Researcher: The target is an FH2 domain-containing protein from Meloidogyne.

Target sequence: MSFEDEQLSNQLEGWNALPAETLSKIKVIKSDAALLPTQKQELINALIDGLPDKAIDMIPDPPEFNKIPKELKECFKQIFRRKEKFSFKCMKADEMIYTLPDDQKAIFTAFKNSIIVFMGYT

Starting design, a 94-residue minibinder: MSEIAKILIEQGLEEGAERLIFEVMLSAGTAEEKLRIIIEILTEYIALLKEELKDPNLSEEKRRRAHIYLSNAQDDRYEHIKYLKDRYGEEVPQ

Structures and effects on binding alike are computed, the effects coming from how a structure prediction model rates each interface, and none of it has been measured.

The first trial makes two mutations in the binder: E14A on helix 2 and R87Q on helix 4. How does the pair compare with the starting design?

Modeller: It ranks better, so the design carrying both becomes the running best. R87 had a mixed position in the model, pairing with the target's E95 but also lying close to the target's K92, another positive charge. Q87 makes no steady contact with the target. E14 had none either, whereas A14 now rests against the target's L36. Relief from the repulsion at K92 may outweigh the lost salt bridge, but the two mutations were made together, so neither can claim the gain.

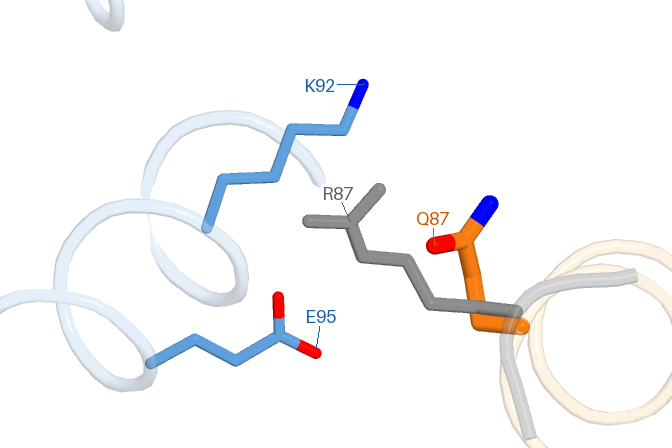
R87Q on the binder, with the old side chain in gray, the new one in orange and the target's K92 and E95 in blue. Only one of the repeated predictions is pictured each time, with dashes for its possible hydrogen bonds; the text follows the consensus of the predictions, so the two can differ.

Researcher: The second trial keeps those changes and adds D76E and Y83R, both on helix 4. Where does that land?

Modeller: Far worse than the running best, which stays as it was. D76 forms a salt bridge with the target's K85, and Y83 lies against the target's F88, M91 and K92. With the new pair, the model no longer settles on a reliable pose, so any replacement contacts can't be read. D76E keeps the negative charge, while Y83R swaps an aromatic ring for a positive charge in a region that already holds K92. That makes Y83R the likelier source of trouble, though this trial doesn't separate them.

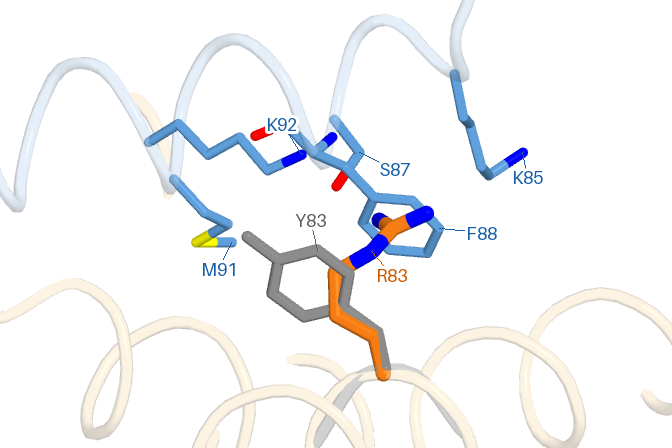
Y83R laid onto the earlier design's pose, near the target's K85, S87, F88, M91 and K92.

Researcher: Next come L26H on helix 2 and Y69F on helix 4. Does the model accept them?

Modeller: No, this trial also ranks far worse, and the running best is unchanged. L26 sits against the target's N113 and I116, and Y69 touches the target's L36. Neither contact can be traced in the variant, because its predicted placement is unreliable. Histidine is more polar than leucine, which probably suits the surface of I116 poorly. Y69F removes only a hydroxyl, but its share of the loss remains unknown.

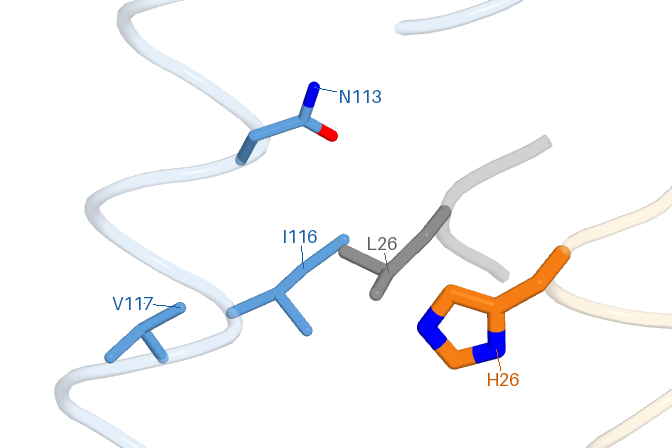
L26H on the binder, beside the target's N113, I116 and V117.

Researcher: The fourth trial pairs A28P, in the loop between helices 2 and 3, with Y83F on helix 4. What happens?

Modeller: It ranks worse, though not as badly as the previous two, and isn't carried forward. F83 still lies against the target's F88, M91 and K92, just as Y83 did, and position 28 has no steady contact with the target before or after. The listed contacts therefore don't explain the drop. It could come from the missing tyrosine hydroxyl or from the proline's effect on the loop, and nothing here decides between them.

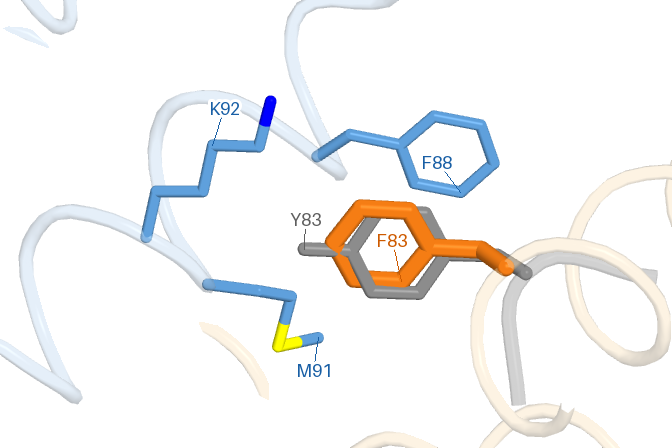
Y83F on the binder, facing the target's F88, M91 and K92.

Researcher: Now two mutations on helix 2, A14G and F22M. How do they fare?

Modeller: They rank worse, so the running best holds. M22 keeps the contacts F22 had with the target's I116 and Y121 and even adds G120. Elsewhere the interface thins: G14 only grazes L36, E18 loses its own contact with L36, and K34 no longer packs against the target's D94. M25 does gain a contact with S87. Glycine has no side chain to offer, which fits the weaker touch at L36, but whether A14G or F22M costs more is open.

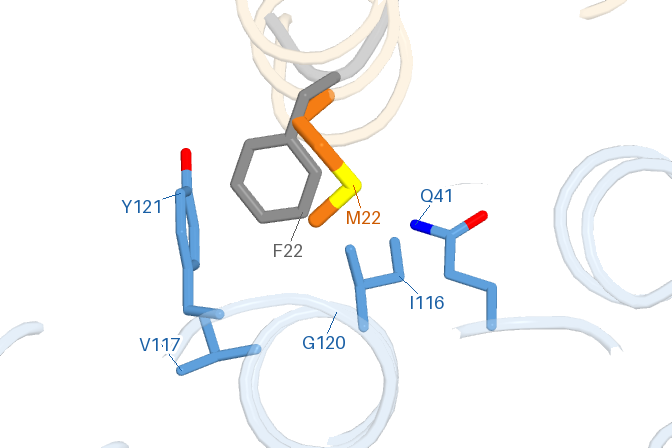
F22M on the binder, among the target's Q41, I116, V117, G120 and Y121.

Researcher: The sixth trial combines L26I on helix 2 with D76Q on helix 4. Better or worse?

Modeller: Better, and this design becomes the running best. I26 still packs against the target's N113 and I116, and its backbone now also hydrogen-bonds to N113. At position 76, a hydrogen bond to K85 replaces the salt bridge. F22, itself unchanged, picks up a contact with the target's V117. Isoleucine is as greasy as leucine, so it plausibly suits the same surface, while glutamine keeps a polar link to K85 without the charge. The gain belongs to the pair, since neither mutation was tried alone.

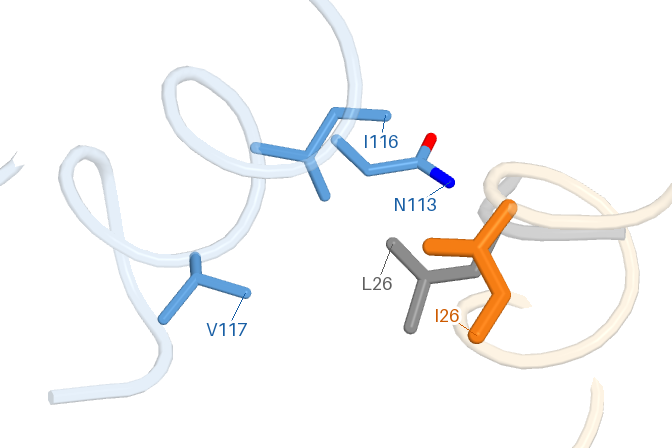
L26I on the binder, against the target's N113, I116 and V117.

Researcher: Starting from that design, the next trial makes H80D and Y83F, both on helix 4. What does the model say?

Modeller: It ranks them far worse, and the running best stays put. H80 hydrogen-bonds to the target's S87 and packs on F88; D80 has no steady contact with the target at all. F83 holds on to F88 and M91, gains S87 and loses K92. The whole binder also shifts. E18 gives up its hydrogen bonds to T38 and its contact with L36 for a salt bridge with the target's K40, while I21 reaches P37 and M25 reaches Q41. The new contacts evidently don't make up for the old ones. Aspartate lacks histidine's aromatic ring, which may be why the hold on F88 is lost.

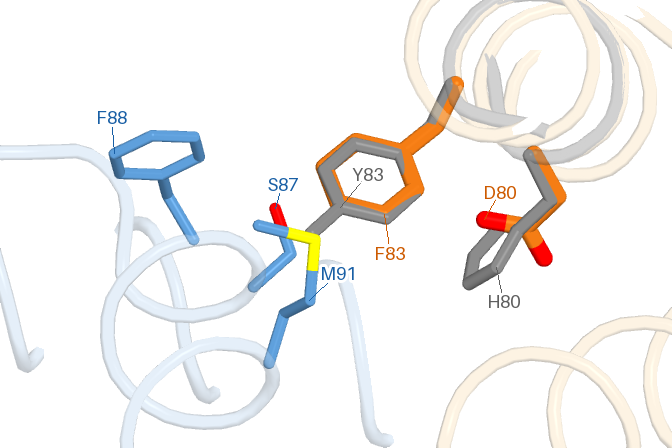
H80D and Y83F near the target's S87, F88 and M91, with the old binder laid onto the new pose.

Researcher: What about E18W on helix 2 together with Y83I on helix 4?

Modeller: Far worse again, with no change to the running best. E18 packs against the target's L36, P37 and T38, and its side chain hydrogen-bonds to both the backbone and the side chain of T38. Y83 covers F88, M91 and K92. The variant has no trustworthy pose to compare. Tryptophan is much bulkier than glutamate and has no carboxylate, so it probably can't take over E18's role, but Y83I also removes an aromatic ring and may share the blame.

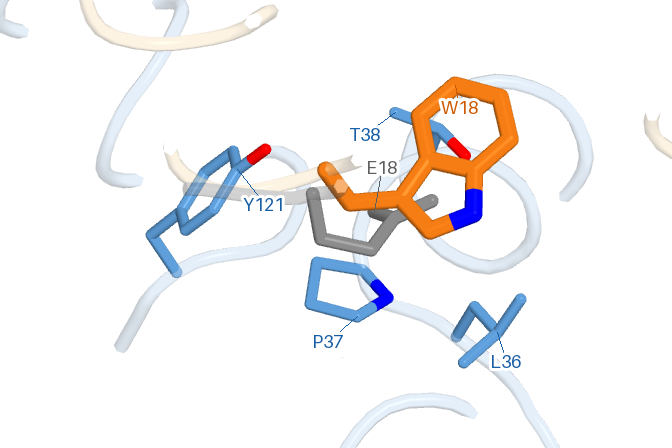
E18W laid onto the earlier design's pose, near the target's L36, P37, T38 and Y121.

Researcher: The ninth trial stays on helix 2 with E18R and F22E. The result?

Modeller: This one ranks far worse and is dropped. In the running best, F22 nestles against the target's I116, V117 and Y121, while E18 holds T38 as before. Neither set of contacts can be confirmed in the variant, whose modelled position is uncertain. A negative charge facing two aliphatic side chains is a poor match, so F22E is a reasonable suspect. E18R reverses the charge at a position that bonds to T38, and the trial can't apportion the damage.

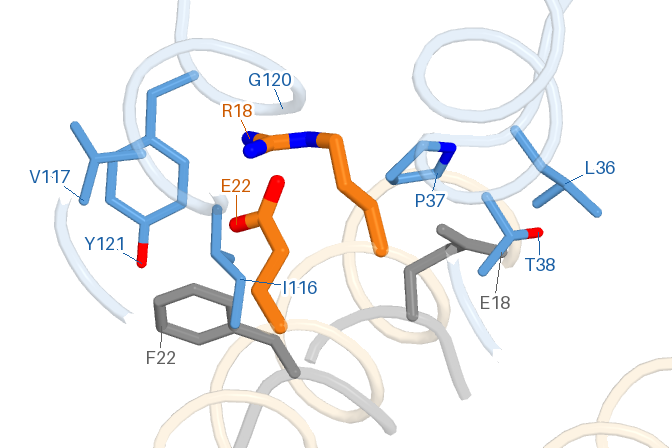
E18R and F22E on the binder, with the target's L36, P37, T38, I116, V117, G120 and Y121.

Researcher: E18I is next, with A31H on helix 3. Does a greasy residue work at position 18?

Modeller: Not in this combination: it ranks far worse, and the running best remains. Isoleucine could still pack, but its side chain can't form the hydrogen bonds that E18 makes to T38, which may be what hurts. A31 is a small residue lying against the target's M91 and E95, and histidine there is considerably larger. No dependable pose emerges, so the two effects can't be told apart.

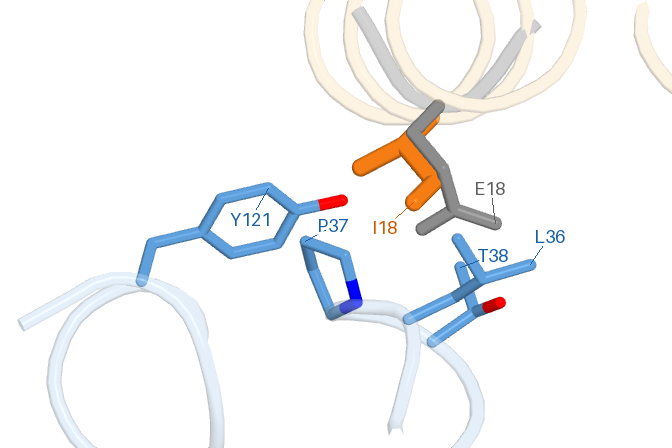
E18I laid onto the earlier design's pose, near the target's L36, P37, T38 and Y121.

Researcher: Then A14T on helix 2 and E79D on helix 4. Any change?

Modeller: Practically none. The pair ranks about level with the running best, which is kept. T14 packs on the target's L36, where A14 had only brushed it. D79 still packs on K85 and adds a salt bridge to it. On paper both contacts improve, yet the ranking hardly moves, and the contacts don't say why. Threonine is still small and aspartate still acidic, so the general character of both positions is preserved.

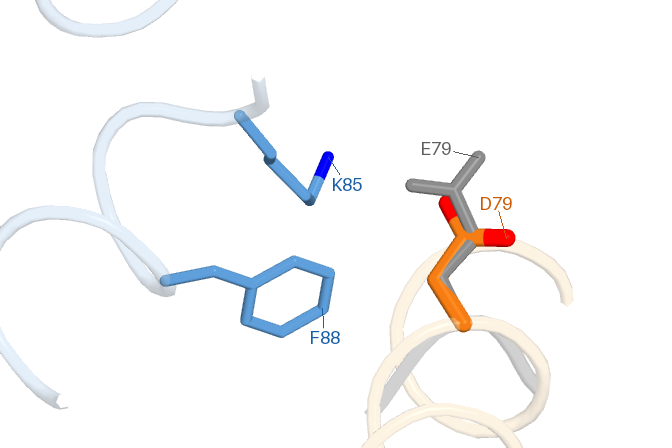
E79D on the binder, facing the target's K85 and F88.

Researcher: Two more mutations on helix 2 follow, F22Y and I26D. How do they rank?

Modeller: Far worse, so neither is kept. F22 packs on I116, V117 and Y121, and I26 sits on N113 and I116 while its backbone bonds to N113. The variant's placement is too uncertain to show what survives. I26D puts a negative charge where a greasy side chain met I116, which is probably the harsher change. F22Y adds just a hydroxyl to the ring, and its own effect is hidden.

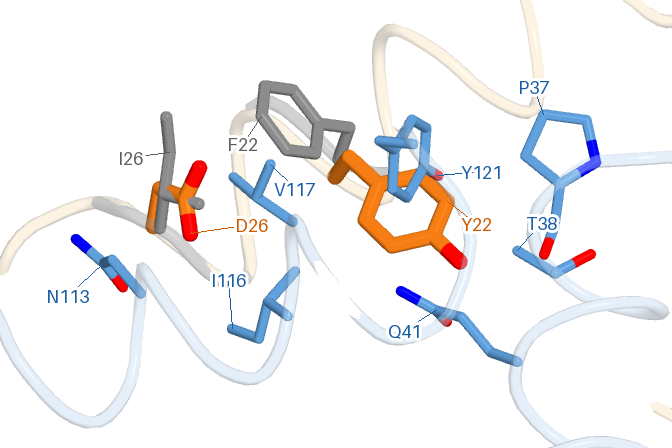
F22Y and I26D laid onto the earlier design's pose, near the target's P37, T38, Q41, N113, I116, V117 and Y121.

Researcher: The thirteenth trial brings E18P on helix 2 and T30L in the loop before helix 3. What then?

Modeller: The design ranks far worse, and the running best carries on. E18's contacts with L36, P37 and T38 are at stake once more, and T30 touches the target's Y98. The model can't place this variant with confidence. Proline tends to disrupt a helix and also lacks the carboxylate that bonds to T38, so E18P looks the more damaging, although T30L wasn't tested separately.

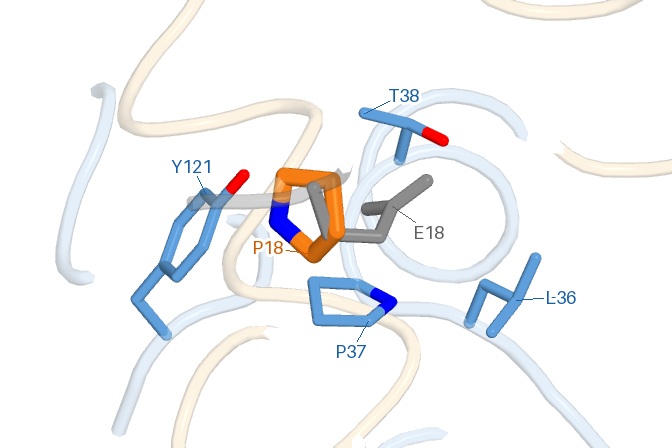
E18P laid onto the earlier design's pose, near the target's L36, P37, T38 and Y121.

Researcher: Now M25P on helix 2 with N72H on helix 4. Where does it come out?

Modeller: It comes out far worse and isn't adopted. M25 packs on the target's F86, C90 and I116, and its backbone hydrogen-bonds to K112. N72 makes only a marginal contact with Q39. After the change, the binding pose is no longer clear. Proline within a helix is again the likely problem, since it can disturb the helix as well as remove methionine's long, greasy side chain. N72H seems a smaller matter, but that is a guess.

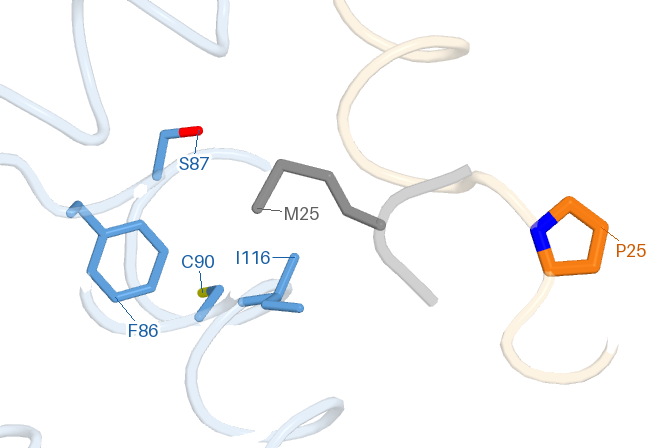
M25P laid onto the earlier design's pose, near the target's F86, S87, C90 and I116.

Researcher: Next are I26Y on helix 2 and K34N on helix 3. Does either position tolerate the swap?

Modeller: Together they rank far worse, so the running best keeps I26 and K34. I26 packs on N113 and I116. K34 packs on M91 and D94 and forms a salt bridge with D94, despite sitting near the target's positive K112. Asparagine carries no charge to pair with D94, and tyrosine is much larger than isoleucine. Either could be to blame, and without a reliable pose the model doesn't show which.

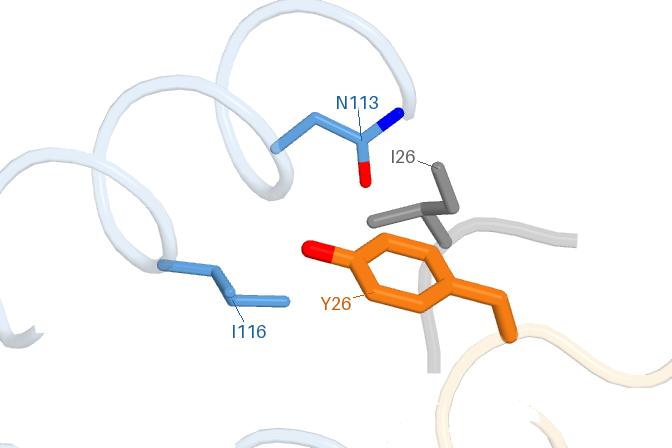
I26Y on the binder, beside the target's N113 and I116.

Researcher: And K34L on helix 3 with Q87V on helix 4?

Modeller: That ranks far worse too, leaving the running best intact. K34L takes away the positive charge that pairs with D94, and with it the nearby repulsion from K112. The loss of the salt bridge probably matters more. Q87 has no steady contact with the target, so its contacts give no reason for Q87V to hurt. The variant's pose is again unreliable, and the trial can't exclude a contribution from position 87.

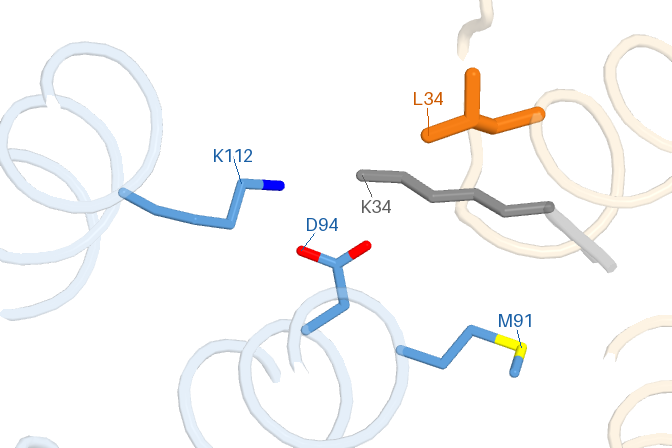
K34L on the binder, near the target's M91, D94 and K112.

Researcher: Which design stands at the end?

Modeller: The one from the sixth trial. It carries E14A, L26I, D76Q and R87Q, and is predicted to rank better than the starting design.

Final design: MSEIAKILIEQGLAEGAERLIFEVMISAGTAEEKLRIIIEILTEYIALLKEELKDPNLSEEKRRRAHIYLSNAQDQRYEHIKYLKDQYGEEVPQ

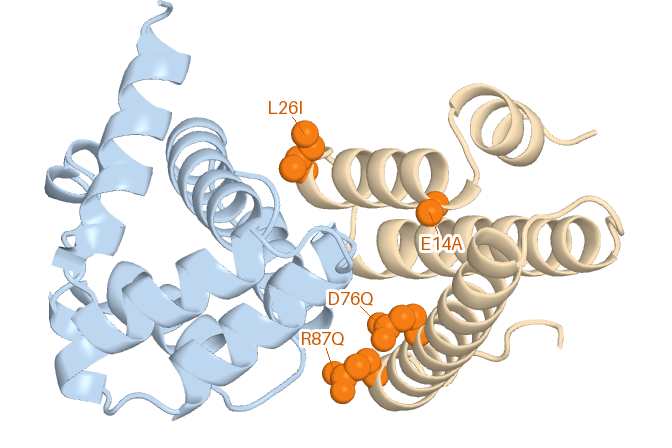
The whole final complex, with the target in pale blue, the binder in pale orange and the side chains changed from the start (E14A, L26I, D76Q and R87Q) as orange spheres.

Researcher: So what does this target want from a binder?

Modeller: The predictions favor a greasy helix 2 with one well-placed acid. F22 and residue 26 cover the target's I116 and its neighbors. Position 22 favors phenylalanine: the trials with methionine, tyrosine and glutamate all ranked lower. Position 26 favors an aliphatic side chain, leucine or isoleucine, while histidine, aspartate and tyrosine all came with large losses. E18 is best left as glutamate, bonded to T38; tryptophan, arginine, isoleucine and proline each appeared in a far worse design. Proline at 18 or 25 is best avoided.

On helix 3, K34 should stay positive to face D94. On helix 4, Y83 should stay tyrosine, since arginine, isoleucine and phenylalanine all featured in losing pairs, and H80 is worth keeping for S87 and F88. Near K85, a polar or acidic residue suits positions 76 and 79. Small residues serve at position 14, where alanine and threonine look equivalent, and an uncharged glutamine is acceptable at 87, close to K92.

Every trial changed two residues, so these are leanings, firmest where several different partners led to the same result, as at positions 18, 26 and 83.